Scientist: The target is a cytotoxin from Selenomonadales: MPKISRSDKFIKELRKLVGKGVLTIEQVEKFLRLIEENPRHPSLRIKKIQGTADIFEASVNMSVRVSFQYIKPDTVYLRNIGEHDMTLKRP
The starting nanobody, numbered sequentially along its chain, is: QVQLVESGGGSVQAGGSLRLSCVASGDNIFYRLMGWFRQAPGKEREGVAALRPLSDRTYYADSVKGRFTVSLDNAKNTVYLQMNSLKPEDTALYYCAAGRPGAKSALLTEEYAYWGQGTQVTVSA

Folding the sequences together gives this model.
């Protein structure tokens, strides 16, 4: 199972989204569990972000996306979380 | 697999303070319910304090409210328990614990999957 780490910015963004009501803690917990236990699950909709060498995007819910990197040997580094358009602008 | 190692226990006189630390390894704790529990000889393990890092919510047993503070340092993957105004009845083995997926009741032992070995706190009169 991968190790999961994250930027300080990711945490601040996550709390803001929860405060806005567009994201629930339960959705984030499910997302992180899938990343750990079943990262190929189709609901994650993982794809590489165009214009980057190694940054990927996954879906938390219908409107919220996470940008992340794979860091060898075994880490998923969570960079940003935001509503769909924001993660594409700042991956 | 989360491994938890507590430290900071010791002996102190009533009215004193201690700060316990719990260093996590093997995984990040920023998305897990984190709790402090204690067990005195002949008693059941009881929840003392807990924190949900994702929401910044904290939870305290009534017996420690206003005296104990739980906090998290994400950069160090460490949870703390600041214990002030200690009383002899606070004497116990203190455990750090990490919640199971979907944990709901922050102070119930059944909600926690990973446990440290414990650190002893002794408060003399």

Colleague: All the structures and binding outcomes here are predicted, and none is measured.

Scientist: Is D27E/D56G/P101R deleterious to binding?

Colleague: No, it is predicted to be neutral. It lengthens an acid in CDR1, removes one in CDR2 and adds a positive charge to CDR3. Neither version has a reliable placement on the target, and the starting sequence remains the working design.

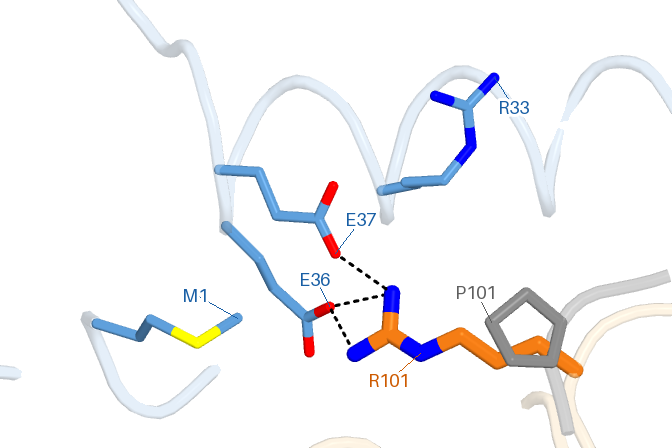
P101R is shown with target Met1, Arg33, Glu36 and Glu37, with the old side chain gray, the new one orange and target residues blue. In every panel, a dashed line is a polar contact in that particular model; the description keeps to bonds found in a majority of the models.

Scientist: What is your best estimate of whether D27T/F30V/L54K/G102L strengthens, weakens or preserves binding?

Colleague: Roughly preserves it, by this estimate. Changing size or charge in all three loops still leaves the docking uncertain, so we keep the working design.

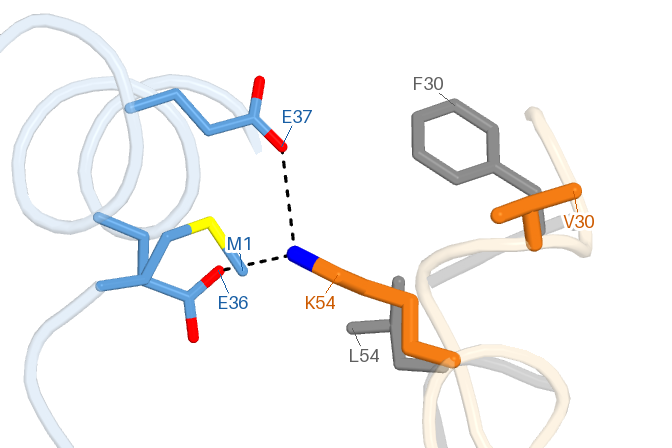
L54K and F30V appear with target Met1, Glu36 and Glu37, the old binder laid onto the new pose.

Scientist: How does G26P/Y31F/L54F/P101S stack up against the working design?

Colleague: Roughly level in the predictions, and it isn't adopted. It moves a rigid proline from CDR3 to CDR1 and puts phenylalanines at binder positions 31 and 54, without producing a dependable interface.

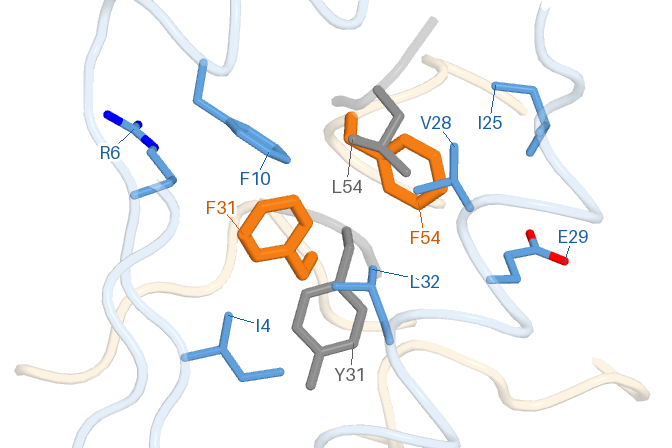
Y31F and L54F are shown with target Ile4, Phe10, Ile25, Val28 and Leu32, among others.

Scientist: Is F30Y/L54S an upgrade?

Colleague: No, a predicted downgrade. Both replacements add a hydroxyl, and serine gives up most of leucine's hydrophobic surface. With no trustworthy pose, I can't tie the loss to a contact.

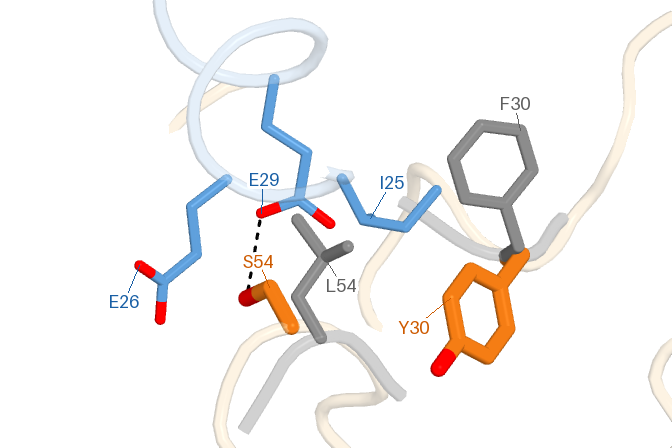
F30Y and L54S appear with target Ile25, Glu26 and Glu29, the old binder laid onto the new pose.

Scientist: In what direction, if any, would F30Q/L54R move binding?

Colleague: Downward, as modelled. Two hydrophobic binder side chains become polar or charged. That may remove surface useful for packing, though the placement is too uncertain to show it.

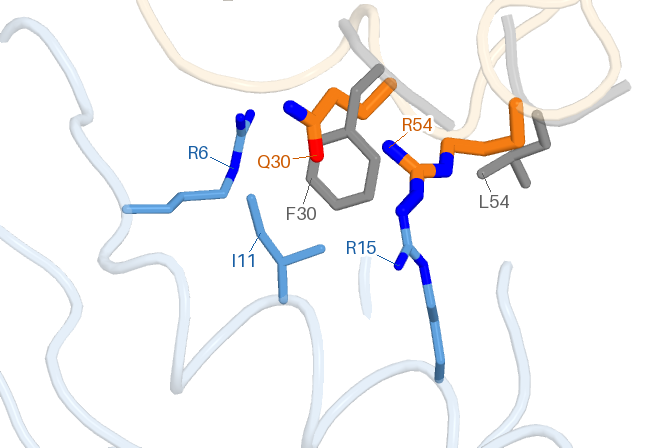
L54R and F30Q appear with target Arg6, Ile11 and Arg15, the old binder laid onto the new pose.

Scientist: Does Y31K/R32Q/S55G impair binding?

Colleague: Yes, predicted binding is impaired. CDR1 loses an aromatic ring and has its positive charge shifted by one position, while CDR2 gains flexibility. There are no reliable contacts to say which matters.

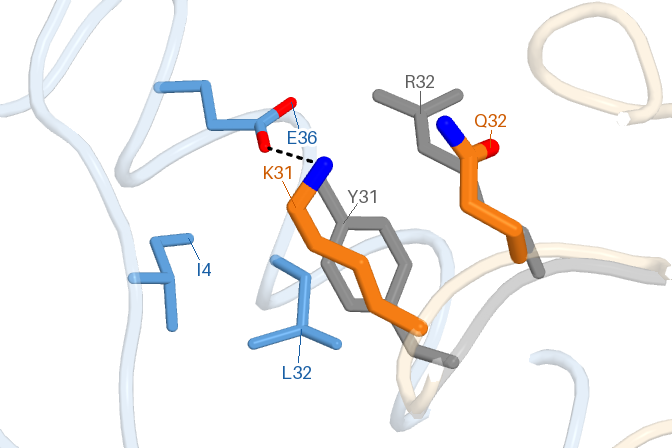
Y31K and R32Q are shown with target Ile4, Leu32 and Glu36.

Scientist: Is L54I/D56P deleterious?

Colleague: No, it is computed to be neutral, although this candidate does settle into a credible pose. Binder Ile54 rests against target Leu14 and Ile25, a sensible match of hydrophobic side chains, while binder Pro56 makes no lasting contact. With no clear gain, the starting sequence is still the working design.

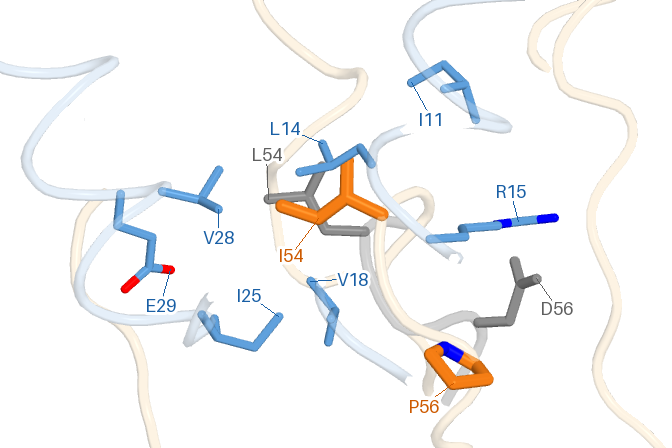
L54I and D56P are shown with target residues including Leu14, Arg15, Ile25 and Val28.

Scientist: Would you estimate that R52L/L54D strengthens, weakens or preserves binding?

Colleague: Weakens, by this estimate, and the docking is unresolved. CDR2 loses a positive charge and gains a negative one. Aspartate would plausibly suit the hydrophobic patch we just saw poorly, but either replacement could be responsible.

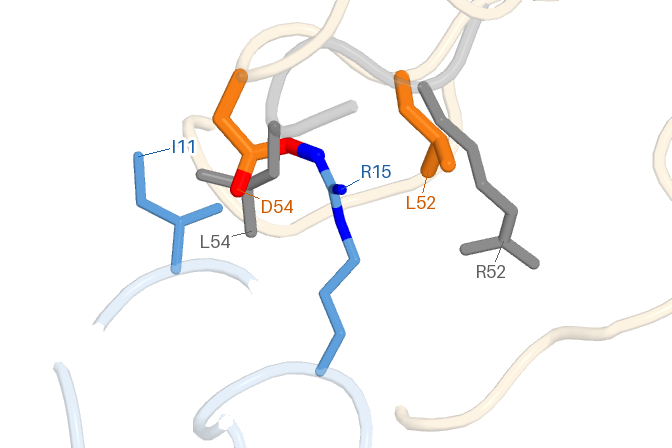
L54D and R52L appear with target Ile11 and Arg15, the old binder laid onto the new pose.

Scientist: How does D27N/N28L/D56G compare with the working design?

Colleague: Behind it in predicted binding. The binder sheds two acids and trades the hydrogen-bonding amide of Asn28 for leucine. No dependable pose emerges to explain the drop.

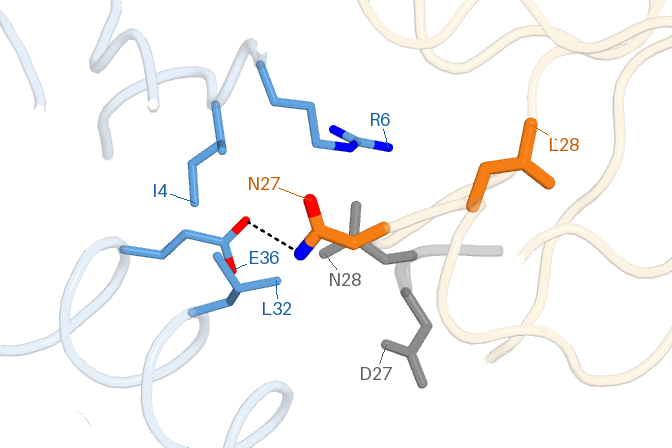
D27N and N28L appear with target Ile4, Arg6, Leu32 and Glu36, the old binder laid onto the new pose.

Scientist: Is D27N/P101M an upgrade?

Colleague: Yes, a large predicted upgrade, and it becomes the working design. An uncertain placement gives way to a defined interface. Binder Asn27 hydrogen-bonds to the backbone of target Pro2 and Ile4 and lies against Lys3. Unlike aspartate, its amide can donate hydrogen bonds as well as accept them, which suits an exposed strand.

In CDR3, binder Met101 reaches Leu32 and Arg33 on a target helix, probably helped by its long, flexible side chain. D27N also appeared in the previous candidate, so context matters, and I can't divide the credit.

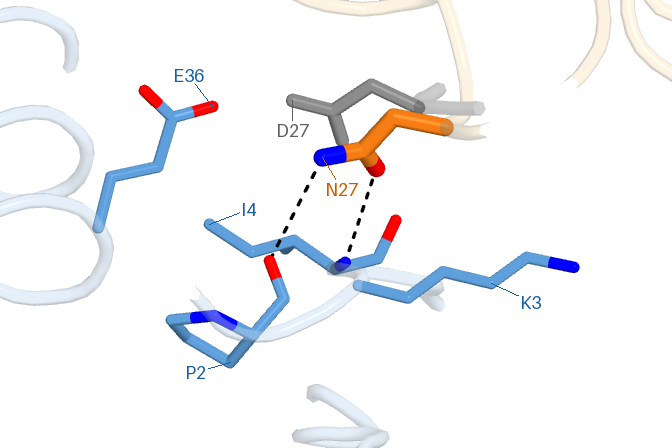
D27N is shown with target Pro2, Lys3, Ile4 and Glu36.

Scientist: From there, which way, if any, would G26L/F30Y/R100K move binding?

Colleague: Sharply downward in the prediction, and the defined pose is lost. Binder Phe30 had been nestled against target Ile4, Ser5, Arg6 and Ile11, while binder Gly26 and Arg100 had no steady partners. The new hydroxyl might disturb that packing, or losing glycine might reshape CDR1, but this candidate can't separate those explanations.

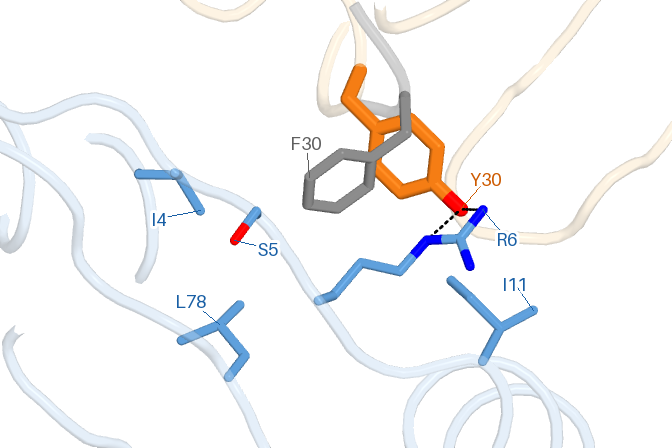
F30Y is shown with target Ile4, Ser5, Arg6, Ile11 and Leu78.

Scientist: Does F30Y/Y31L/S55A/A106G impair binding?

Colleague: No, it improves predicted binding, and all four replacements carry forward. Binder Tyr30 keeps phenylalanine's contact with target Ile11, leaves Ile4 through Arg6, and hydrogen-bonds to Arg15. Tyrosine is therefore acceptable here in this context. Binder Leu31 gives up tyrosine's contact with target Ile4 and hydrogen bond to Glu36, but stays on Leu32 and meets Arg6.

Binder Asn28 now pairs backbone to backbone with target Ile4 and hydrogen-bonds to Arg6, while binder Asn27 loses its bond to target Pro2. In CDR2, Ala55 only grazes target Ile25, which serine had packed against, and binder Leu54 leaves it too. Binder position 106 has no steady contact either way. The gain may come from CDR1 reseating as a whole.

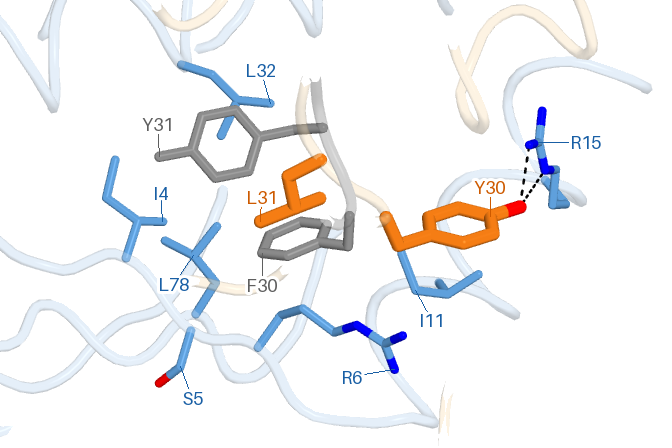
Y31L and F30Y are shown with target residues including Ile4, Arg6, Ile11, Arg15 and Leu32.

Scientist: Is G26D/Y30F/R100E deleterious?

Colleague: Yes, it is predicted to be strongly deleterious. In the working design, binder Arg100 now forms a salt bridge with target Glu37. Glutamate removes that and sits near target Glu36, where repulsion is likely. Binder Phe30 still packs on target Ile11 and Arg15 but lacks the hydroxyl that bonded to Arg15. Binder Asp26 finds no partner, and Asn28 loses its bonds to target Ile4 and Arg6. Any of these could contribute.

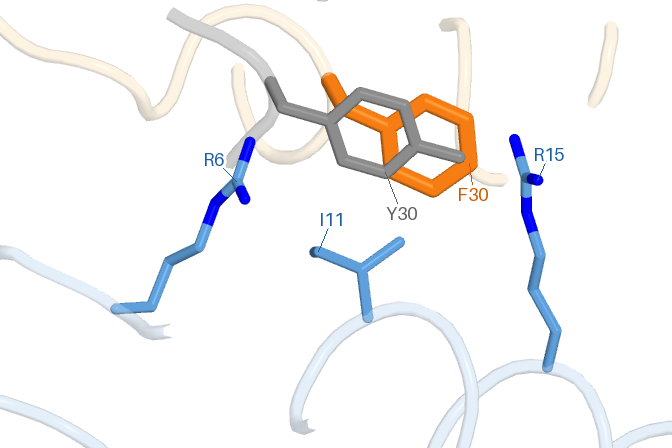
Y30F is shown with target Arg6, Ile11 and Arg15.

Scientist: Does G26L/Y30R/G102F strengthen, weaken or preserve binding, by your estimate?

Colleague: Weakens it greatly, by this estimate, leaving no reliable pose. Arginine at binder position 30 would replace a ring that packed on target Ile11 and bring a positive charge toward Arg15. Binder Gly26 only brushed target Lys3 and Ile4, and Gly102 only Glu29 and Arg33, so bulky replacements might instead act by distorting the loops.

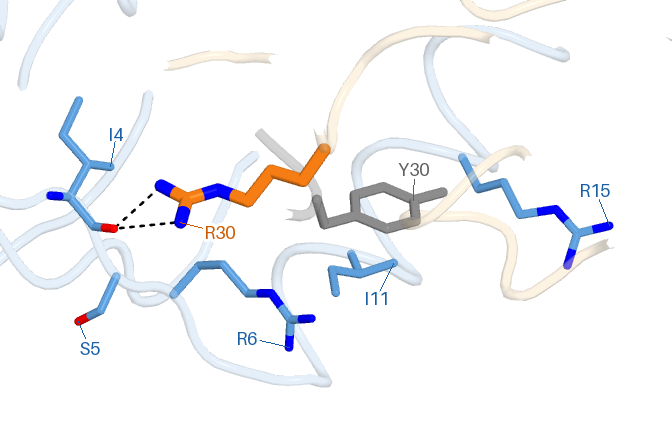
Y30R is shown with target Ile4, Ser5, Arg6, Ile11 and Arg15.

Scientist: How does N27D/Y30F/M101P stack up against the working design?

Colleague: Far behind it, as computed. All three restore starting residues. Binder Asp27 loses asparagine's contacts with target Lys3 and the Ile4 backbone, and lands near the like-charged Glu36. Binder Phe30 keeps target Ile11 but loses the bond to Arg15, as do the backbones of binder Pro53 and Leu54.

Binder Met101 had spanned target Ile4, Leu32, Arg33 and Glu36, with backbone hydrogen bonds to the last two. Proline keeps Leu32 and Arg33 and adds Glu29, but loses Ile4 and Glu36. Its shorter reach and missing backbone NH plausibly explain those losses.

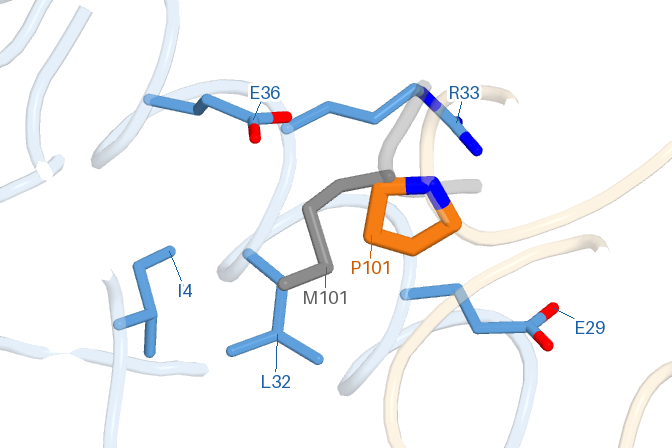
M101P is shown with target Ile4, Glu29, Leu32, Arg33 and Glu36.

Scientist: Is L31T/R52Q/L54R/G102I an upgrade?

Colleague: No, a large predicted downgrade, with the docking uncertain again. It shrinks binder Leu31, which lay against target Arg6 and Leu32, and removes the charge behind binder Arg52's salt bridge to target Glu29. It also puts arginine where binder Leu54 met target Leu14, close to the positive Arg15, and adds bulk at binder position 102. Several useful contacts are probably lost together.

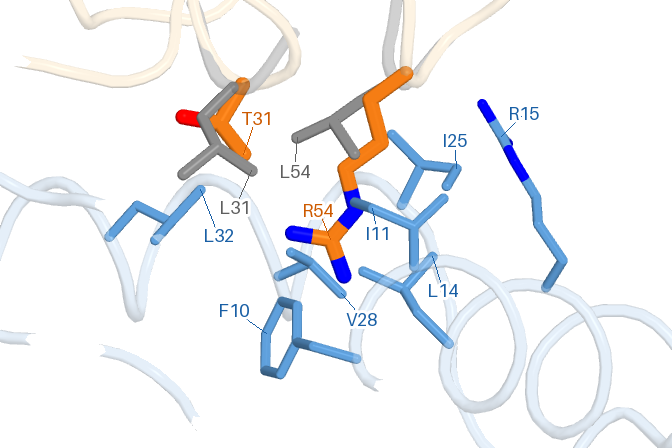
L54R and L31T appear with target residues including Phe10, Leu14, Arg15 and Leu32, the variant laid onto the earlier design's pose.

Scientist: In what direction, if any, would G26E/L54I/K104H move binding?

Colleague: Upward in the prediction, so this becomes the working design. Binder Leu54 touched target Leu14 and made a backbone bond to Arg15. Ile54 loses that bond but covers Leu14, Ile25 and Val28, suggesting that its branched shape fits the patch well. L54I was part of a neutral candidate earlier, though, and is never tested alone.

Binder Glu26 packs on target Lys3, despite lying near Glu36, and binder His104 remains peripheral, as lysine was. The binder's asparagines also switch partners: Asn27 moves its bonding from target Ile4 to Arg6, while Asn28 gives up Arg6 and its backbone pairing for a side-chain bond to the Ile4 backbone.

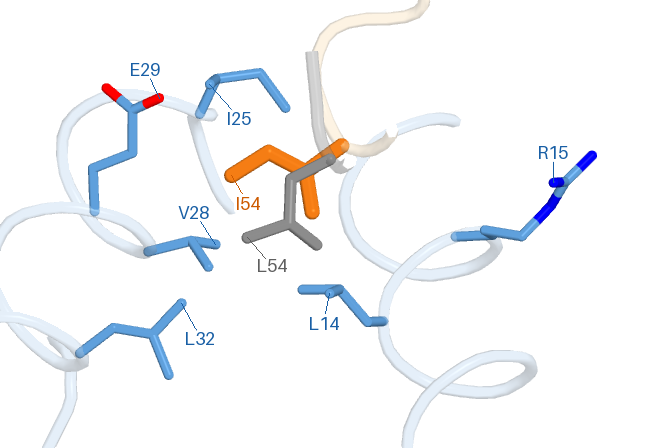
L54I is shown with target Leu14, Arg15, Ile25, Val28, Glu29 and Leu32.

Scientist: Which design is best overall?

Colleague: That last candidate, which is predicted to bind far better than the start, with a confident interface. It carries G26E/D27N/F30Y/Y31L/L54I/S55A/P101M/K104H/A106G.
Its sequence is: QVQLVESGGGSVQAGGSLRLSCVASENNIYLRLMGWFRQAPGKEREGVAALRPIADRTYYADSVKGRFTVSLDNAKNTVYLQMNSLKPEDTALYYCAAGRMGAHSGLLTEEYAYWGQGTQVTVSA

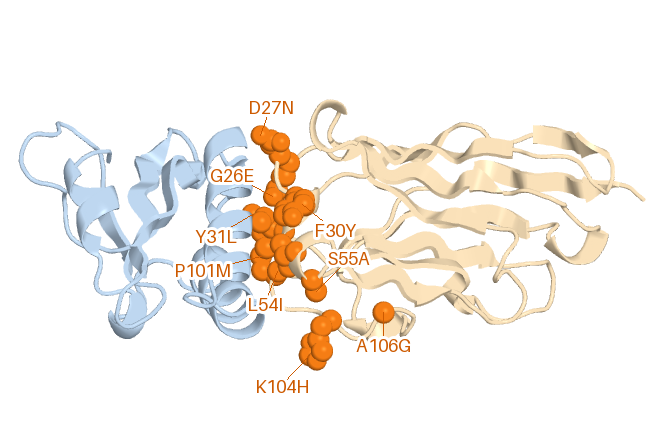
The final complex shows the target in pale blue and the binder in pale orange, with side chains that differ from the start as orange spheres.

Scientist: What does this target want from a binder?

Colleague: The predictions favor hydrophobic packing on its helices, bordered by polar contacts. Binder Leu31 covers target Phe10 and Leu32, binder Ile54 covers Leu14, Ile25 and Val28, and binder Met101 spans Ile4, Leu32 and Glu36. At binder position 30, tyrosine offers a ring for target Ile11 and a hydroxyl for Arg15.

Along the target's N-terminal strand, they favor neutral amides: binder Asn27, Asn28 and framework Asn74 hydrogen-bond to Ile4 or Arg6. The target's acids suit positive partners, with binder Arg32 pairing with Glu36 and binder Arg52 with Glu29.

They lean against polar or charged side chains at binder position 54, glutamine or arginine at 30, proline at 101, and acids at 27 or 100 near target Glu36, although an acid is tolerated at 26. Every candidate combines replacements, so these preferences remain inferences.